The site on this Tox-PL-2 domain-containing protein from Cyanophyceae posed a mixed chemical problem. Its loops offered carboxylates and exposed backbone, which need well-placed polar partners, alongside aromatic and aliphatic side chains from both loops and helices, which need nonpolar cover. The binder was an antibody Fv, with its heavy chain (HC) and light chain (LC) each numbered sequentially. All structures and binding effects described here were computed, not measured.

Target sequence: MKYLTLKQKQYLAEIANSYANLQCVQCAVAIKNYLQLVGIQGKLITINTQADLDYRNCFLYDDSIGGDAISETGYHEGVMVIIDGIEIVFDNHHPQGVAKVEWLANFQFFGKIHLGQELIVIEENF

Starting Fv: VH: QVQLQESGPGLVKPSQTLSLTCSFSGFSLSTSGIGVGWIRQPSGKGLEWLAHIFSSDNKNYNPSLKSRLTISKDTSKNQVSLKITSVTAADTAVYFCARIRSPYRNFDSWGQGTLVTVSS VL: DIQMTQSTSSLSASVGDRVTITCRASQSIFFGLNWYQQKPGKAVKLLIYWYDILQSGVPSRFSGSGSGTDYTLTISSLQQEDFATYFCQQHYRGRLTFGQGTKLEIK

Modelled complex:
């Protein structure tokens, strides 16, 4: 199994930094394509707040950012890679990566805060 | 008990840099989803958001003032600082610091405010 | 920018009255609105966040409502301590913006 070099991590950060808020899908695709090019395996992680059940769930926030909603559809994506035995996620808001556990814990939406709902998390190997 | 207190120079001459410090207790900027922001109120006018910084070091600035604003934090000292360069009489106001919370960016605890007057 | 307008700058009412303060956004803000109370000599106080959620420790006579561009703060039975200036603040998108305030004066 191949691991990310320091230069490759720096390049991932440059990729992620080139994508604005609300461009999570484009960011995830670009990161995945780069990792596949350099032969590094990972997972595409999809987040869903079930906004179809409650429109108030459309606005997804990241507590680590504290800014505008990072999704207005309740849908978000990131790319997970193992670095030094730790599951690290990259998305358009975390160009240096973040531990998967923290990434998931930082998501906030109406249903989670007020109704006890949980995120739907789907992972796809690549 | 959450408390915030502003300190500033009181009087600043035009073209100088205004430096403000927010000292707080009862919470830490090491906690996710917690931040400190600055809001000002010119005499007889409404509230104007200036900037805020979160525990993650994520910074947000009022875009009409962004070129003049710098916000920073010192987590170990429980302090947040704001600098405003090239001040004019339009910068005369009461300056508040307040704790801001994610996700709703509500300011849930405020300092008493400090008056800053820009005068020649 | 999303501009917040409180069309009434000053309002007079008596203790016991039901009082409504309105706030209009220049575009839809999808419930992204907070309400604050400011009294002379005291720290500004958060009353309501996310349009209708009451902050802990705030009396139940305060409530929020609205949708789209139009939001209201209601005081169901005005008390002596409620004379103050009230501000709305949007947090839906971009720069955080406040309404210019409504001063509530008790007769």
């Amino acid at each position: 199994m191949k691991y990310l070099t320091l230069k490759q991590k720096q390049y991932l950060a440059e990729i992620a930094n080139s994508y604005a808020n609300l461009q999570c899908v484009q960011c995830a695709v670009a990161i995945k394509n780069y990792l596949q090019l350099v032969g590094i395996q990972g997972k595409l992680i999809t987040i869903n707040t079930q906004a179809d059940l409650d429109y108030r769930n459309c606005f997804l926030y990241d507590d680590s950012i504290g800014g505008d909603a990072i999704s207005e559809t309740g849908y978000h994506e990131g790319v997970m890679v193992i670095i030094d035995g730790i599951e690290i996620v990259f998305d358009n808001h975390h160009p240096q990566g973040v531990a998967k556990v923290e990434w998931l814990a930082n998501f906030q939406f109406f249903g989670k805060i007020h109704l006890g709902q949980e995120l739907i998390v789907i992972e796809e190997n690549f | 008990q959450v408390q915030l207190q502003e300190s500033g120079p009181g009087l600043v001459k035009p073209s100088q840099t205004l430096s403000l410090t927010c000292s707080f207790s009862g919470f830490s900027l090491s906690t996710s989803g917690i931040g400190v922001g600055w809001i000002r109120q010119p005499s007889g006018k409404g509230l104007e958001w200036l900037a805020h910084i979160f525990s993650s070091d994520n910074k947000n600035y009022n875009p009409s003032l962004k070129s003049r604003l710098t916000i920073s934090k010192d987590t170990s000292k429980n302090q947040v600082s704001l600098k405003i360069t090239s001040v004019t009489a339009a910068d005369t106001a009461v300056y508040f610091c307040a704790r801001i919370r994610s996700p709703y960016r509500n300011f849930d605890s405020w300092g008493q405010g400090t008056l800053v007057t820009v005068s020649s | 920018d999303i501009q917040m307008t409180q069309s009434t700058s000053s309002l007079s009412a008596s203790v016991g009255d039901r009082v409504t303060i309105t706030c209009r956004a220049s575009q839809s803000i999808f419930f992204g609105l907070n309400w604050y109370q400011q009294k002379p000599g005291k720290a500004v106080k958060l009353l309501i966040y996310w349009y209708d959620i009451l902050q802990s420790g705030v009396p139940s006579r305060f409530s929020g409502s609205g949708s789209g561009t139009d939001y209201t703060l209601t005081i169901s039975s005005l008390q002596q301590e409620d004379f103050a200036t009230y501000f709305c603040q949007q947090h839906y998108r971009g720069r955080l913006t406040f309404g210019q305030g409504t001063k509530l004066e008790i007769k």

In the starting model, HC CDR-H2 and CDR-H3 met the target loop from Asp63 to Asp68, while LC aromatics covered target Tyr55, Phe59 and Phe110. Each variant was built on and compared with the current lead, initially this design.

## HC S56W with LC Y92K

HC Ser56 in CDR-H2 lay against target Ser64 and hydrogen-bonded to its backbone, while LC Tyr92 in CDR-L3 rested on target Phe59. Replacing them with tryptophan and lysine was predicted to weaken binding greatly. No reliable pose emerged. Crowding at the loop and loss of aromatic packing were both plausible causes, but this variant could not separate them.

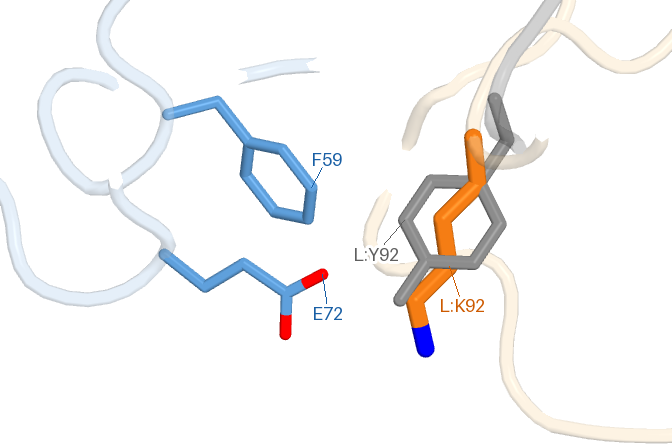
LC Y92K is shown with target Phe59 and Glu72, with the old side chain gray, the new one orange and target residues blue, as in all close-ups. Throughout, dashed lines are the polar contacts of just the one model drawn; the description keeps to bonds found in a majority of the models.

## HC S56D

Aspartate alone replaced HC Ser56, the partner of the target Ser64 backbone. The change was expected to reduce affinity, and the complex could not be modelled with confidence. Aspartate cannot donate a hydrogen bond as serine does, and its charge may have been unwelcome beside an already acidic loop.

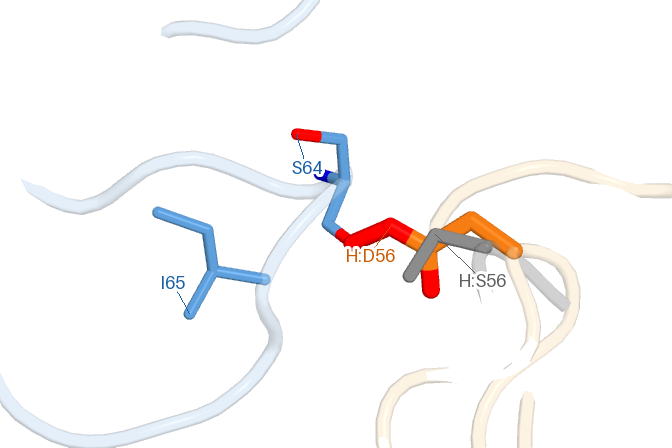
HC S56D is shown beside target Ser64 and Ile65.

## HC R105A

HC Arg105 in CDR-H3 lay along target Gly67 and Asp68, forming a salt bridge with the latter. Trimming it to alanine was predicted to be strongly deleterious. There was no dependable pose to inspect, but a methyl group presumably supplied neither the reach nor the polar interactions that this stretch of loop could use.

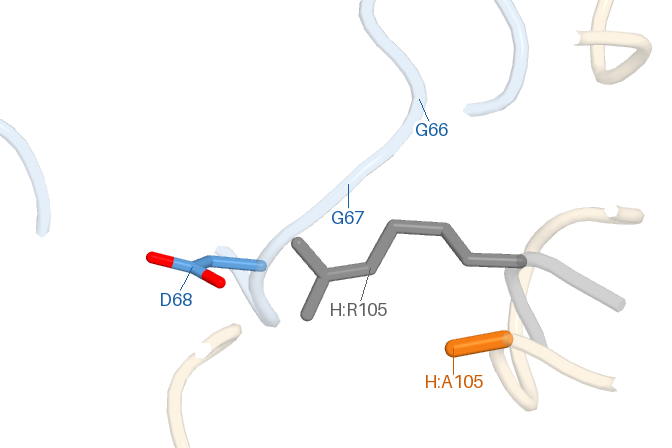
HC R105A is shown with target Gly66, Gly67 and Asp68.

## HC S102G

Glycine replaced HC Ser102, a CDR-H3 residue that touched and hydrogen-bonded to target Asp63. This was predicted to weaken binding sharply, and the binding mode became uncertain. A hydroxyl is a compact partner for a carboxylate, so its loss was a likely cause, although glycine may also have loosened CDR-H3.

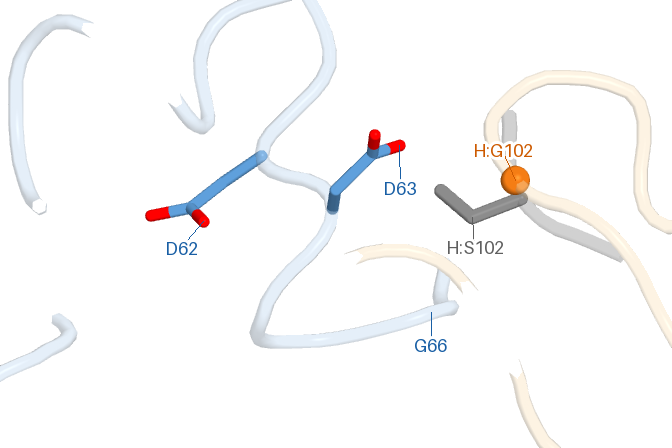
HC S102G is shown near target Asp62, Asp63 and Gly66.

## LC F31I

LC Phe31 in CDR-L1, which sat against target Tyr55, became isoleucine. The replacement was expected to reduce affinity. Isoleucine still met Tyr55 and also reached target Arg56, while HC Tyr104 gained packing against target His114. These contacts did not explain the decline, though a flat ring may have suited the tyrosine better than a branched chain.

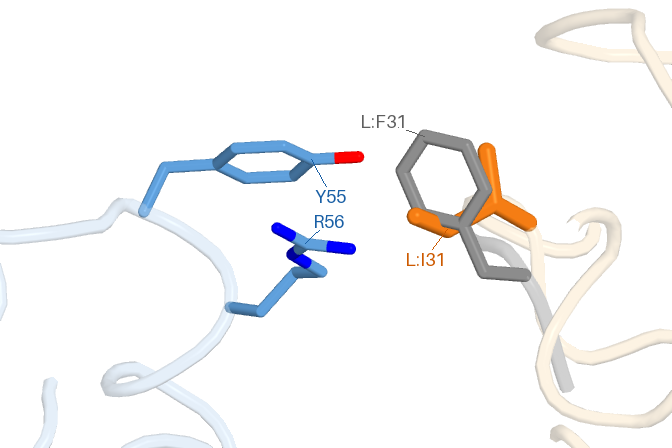
LC F31I is shown with target Tyr55 and Arg56.

## HC R105S

Serine took the place of HC Arg105, which had covered target Gly67 and paired with Asp68. The variant was predicted to be deleterious. Serine only grazed Gly67, the salt bridge disappeared, and HC Ser56 lost its packing against target Ser64. Like alanine, serine seemed too short to engage the loop.

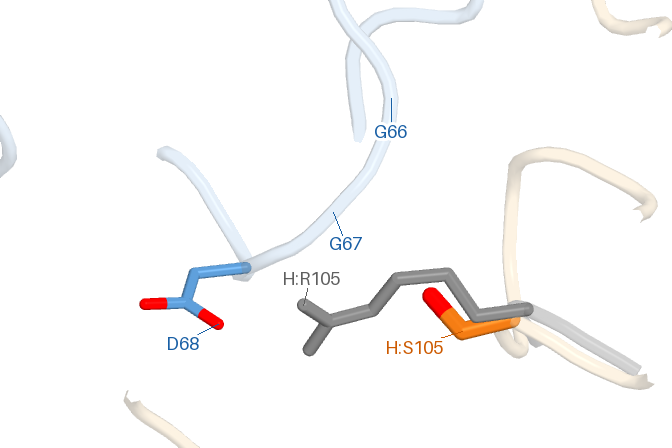
HC R105S is shown beside target Gly66, Gly67 and Asp68.

## HC S102Q with LC I53R

Glutamine replaced HC Ser102, the hydrogen-bond partner of target Asp63, and arginine replaced LC Ile53, which contacted target His114 from CDR-L2. Together they were expected to reduce affinity substantially. No trustworthy pose was obtained. Glutamine may have been too long for the serine's space, or arginine a poor substitute for a nonpolar contact, but neither effect was isolated.

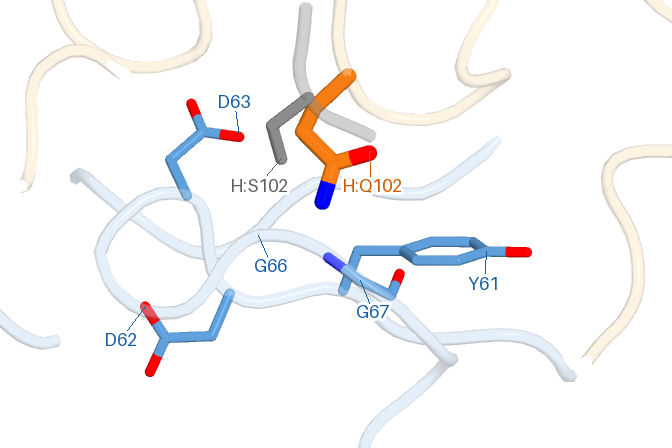
HC S102Q is shown among target Tyr61, Asp62, Asp63, Gly66 and Gly67.

## LC Y92Q

LC Tyr92, whose ring leaned on target Phe59, was changed to glutamine. This single replacement was predicted to weaken binding greatly, leaving the starting design as the current lead. The pose was again uncertain. As with the earlier variant carrying lysine here, the result was consistent with a flexible polar chain being unable to stand in for the ring.

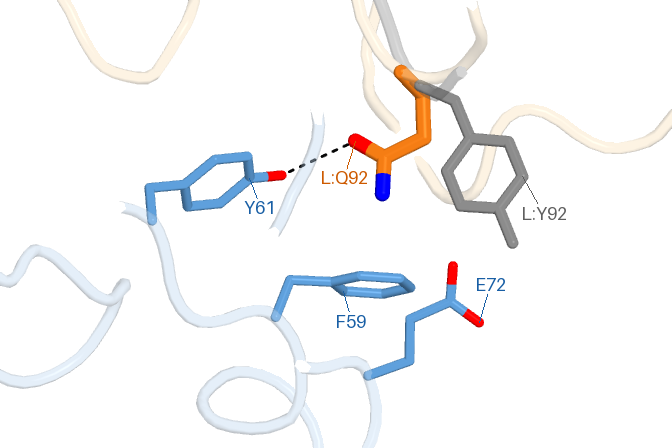
LC Y92Q is shown with target Phe59, Tyr61 and Glu72.

## HC N60Y with HC R105K

HC Asn60 in CDR-H2, which had no persistent target contact, became tyrosine, and HC Arg105, on target Gly67 and Asp68, became lysine. The pair was predicted to strengthen binding, and this variant became the current lead.

Tyr60 hydrogen-bonded to the backbone of target Ile65 and Gly67 and lay over Gly66 and Gly67. Lys105 contacted Gly67 and bonded to its backbone, without the salt bridge to Asp68. HC Asn58 also gained hydrogen bonds to the backbone of target Ser64 and Ile65, and HC Tyr104 settled against target His114. Glycines leave their backbone accessible to a ring and its hydroxyl, which may have helped, but the gain could not be assigned to either replacement alone.

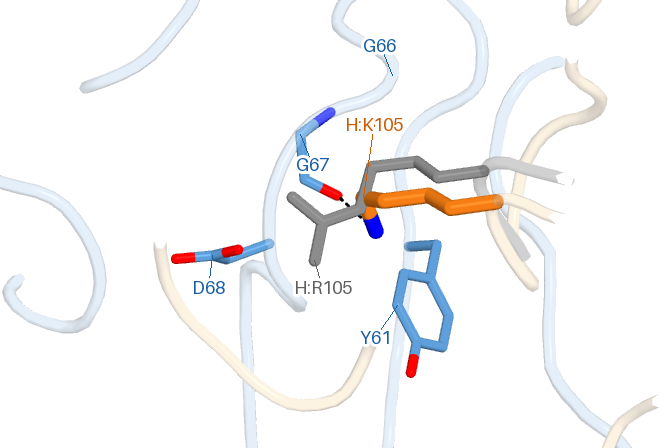
HC R105K is shown with target Tyr61, Gly66, Gly67 and Asp68.

## LC R93N

LC Arg93 in CDR-L3 formed a salt bridge with target Glu72. Replacing it with asparagine was expected to reduce affinity. The new residue merely brushed target Asp68. Elsewhere, HC Gly33 and Ser102 gained contacts with target Asp63, but HC Asn58 lost its bond to target Ser64 and its packing on Ile65, and HC Tyr104 lost its packing on target His114. The missing charge pair was the simplest explanation.

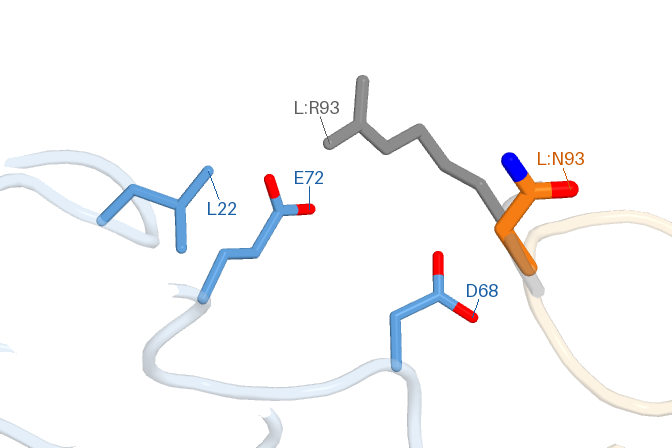
LC R93N is shown near target Leu22, Asp68 and Glu72.

## HC G33S with HC S102G

Serine replaced HC Gly33 in CDR-H1, which lightly touched target Asp63, while glycine replaced HC Ser102, which hydrogen-bonded to that aspartate. The combination was predicted to be strongly deleterious and gave no reliable pose. S102G had already fared badly alone, and a hydroxyl at position 33 apparently did not compensate.

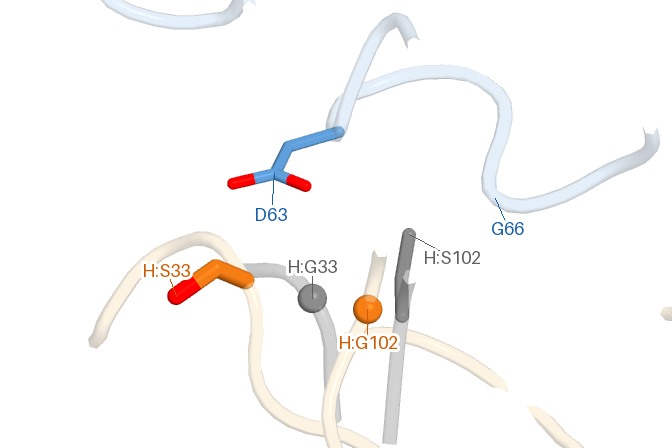
HC S102G and HC G33S are shown with target Asp63 and Gly66.

## LC G94Y

LC Gly94 in CDR-L3 hydrogen-bonded to target Asp68 through its own backbone. Tyrosine here was predicted to be roughly neutral and was not carried forward. The backbone bond survived, and the new side chain rested against Asp68. There seemed to be room for a ring, but little to gain from laying it on a charged residue.

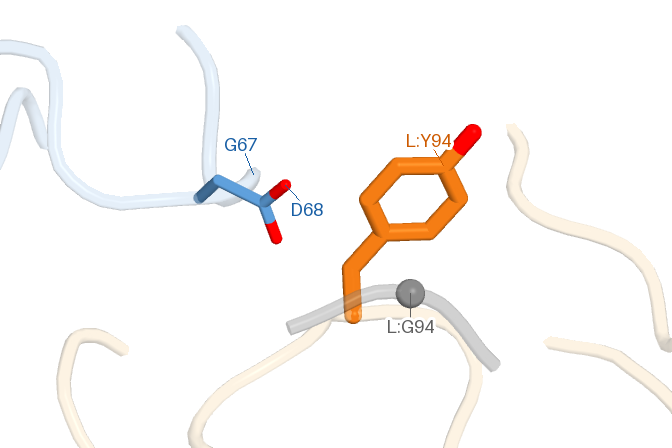
LC G94Y is shown with target Gly67 and Asp68, with the old binder superimposed on the new pose.

## LC G32H

Histidine replaced LC Gly32 in CDR-L1, which had made no consistent contact with the target. The replacement was expected to enhance affinity and joined the current lead. His32 packed against target Phe59 and hydrogen-bonded to Tyr61, while HC Lys105 gained a salt bridge with target Asp68. The imidazole probably filled unused space with a group that could serve both an aromatic surface and a polar partner.

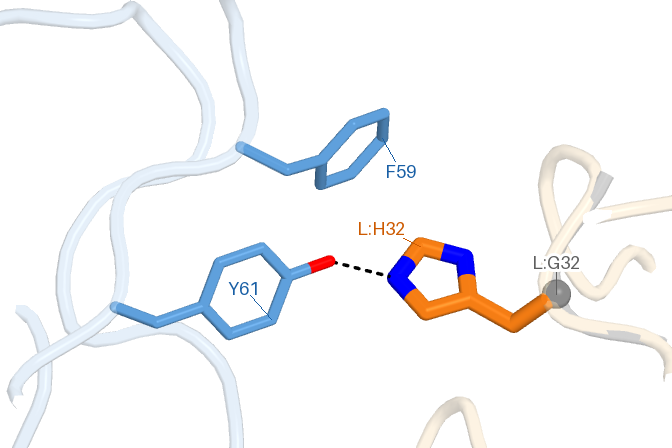
LC G32H is shown with target Phe59 and Tyr61.

## LC R93K

Lysine replaced LC Arg93, the salt-bridge partner of target Glu72. Predicted binding was essentially unchanged, and the current lead kept arginine. Lysine preserved the bridge, although HC Asn58 lost its bond to the target Ser64 backbone. Taken with the asparagine variant, this suggested that a long, positive side chain mattered more than the guanidinium itself.

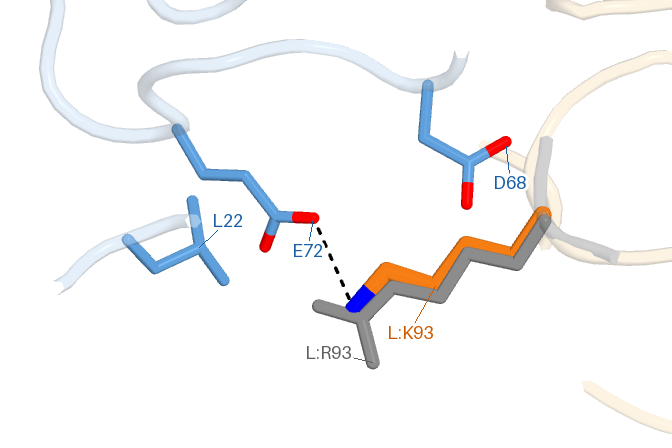
LC R93K is shown near target Leu22, Asp68 and Glu72.

## HC F54W with HC K105R

HC Phe54 in CDR-H2, resting on target Gly66, became tryptophan, and HC Lys105, paired with target Asp68, reverted to arginine. The combination was predicted to be beneficial and became the current lead. Trp54 kept the Gly66 packing and added a hydrogen bond to its backbone. Arg105 held the salt bridge and lay against target Gly67, while HC Asn58 lost its packing on target Ile65. The indole NH, a donor that phenylalanine lacks, may have contributed, as may the broader arginine group, but their shares were not separated.

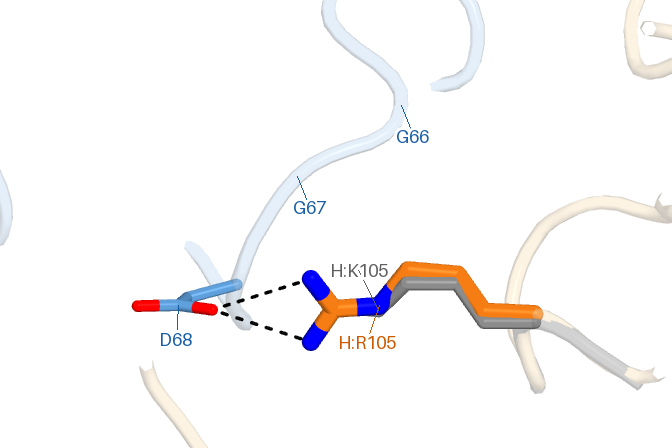
HC K105R is shown with target Gly66, Gly67 and Asp68.

## The resulting design

The best design carried HC F54W, HC N60Y and LC G32H, with arginine restored at HC position 105. It was predicted to bind far more strongly than the starting Fv, and its interface was modelled with confidence.

Final Fv: VH: QVQLQESGPGLVKPSQTLSLTCSFSGFSLSTSGIGVGWIRQPSGKGLEWLAHIWSSDNKYYNPSLKSRLTISKDTSKNQVSLKITSVTAADTAVYFCARIRSPYRNFDSWGQGTLVTVSS VL: DIQMTQSTSSLSASVGDRVTITCRASQSIFFHLNWYQQKPGKAVKLLIYWYDILQSGVPSRFSGSGSGTDYTLTISSLQQEDFATYFCQQHYRGRLTFGQGTKLEIK

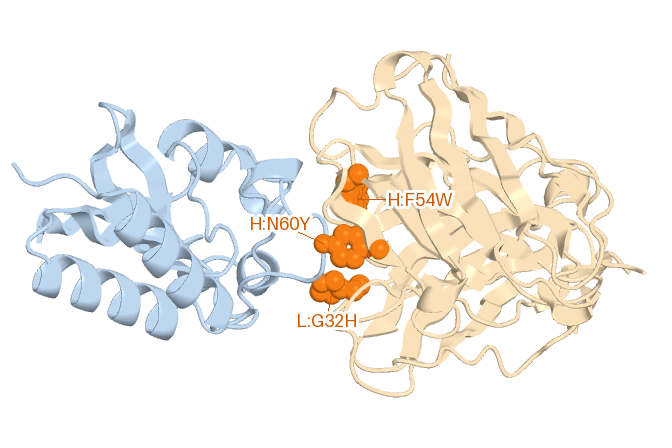
The whole final complex is shown with the target pale blue, the binder pale orange and the side chains that differ from the start as orange spheres.

Along the target loop from Ser64 to Gly67, the predictions favored side chains that hydrogen-bond to backbone: small, neutral HC Ser56 and Asn58, and the polar aromatics HC Trp54 and Tyr60, though each aromatic arrived with a second replacement. They also favored a partner for each contacted carboxylate, namely HC Ser102 for Asp63, a long cation at HC 105 for Asp68, and arginine or lysine at LC 93 for Glu72.

On the aromatic surface, the models preferred rings, with LC Phe31 on target Tyr55 and LC His32 on target Phe59 and Tyr61. Tyrosine was also favored at LC 92, although its contact had shifted from Phe59 to Glu72 in the final model. HC Pro103 and Tyr104 and LC Phe30 and Trp50 supplied further packing but were never varied. The predictions argued against shortening either cation, removing the HC Ser102 hydroxyl, placing an acid at HC 56, or giving up the rings at LC 31 and 92.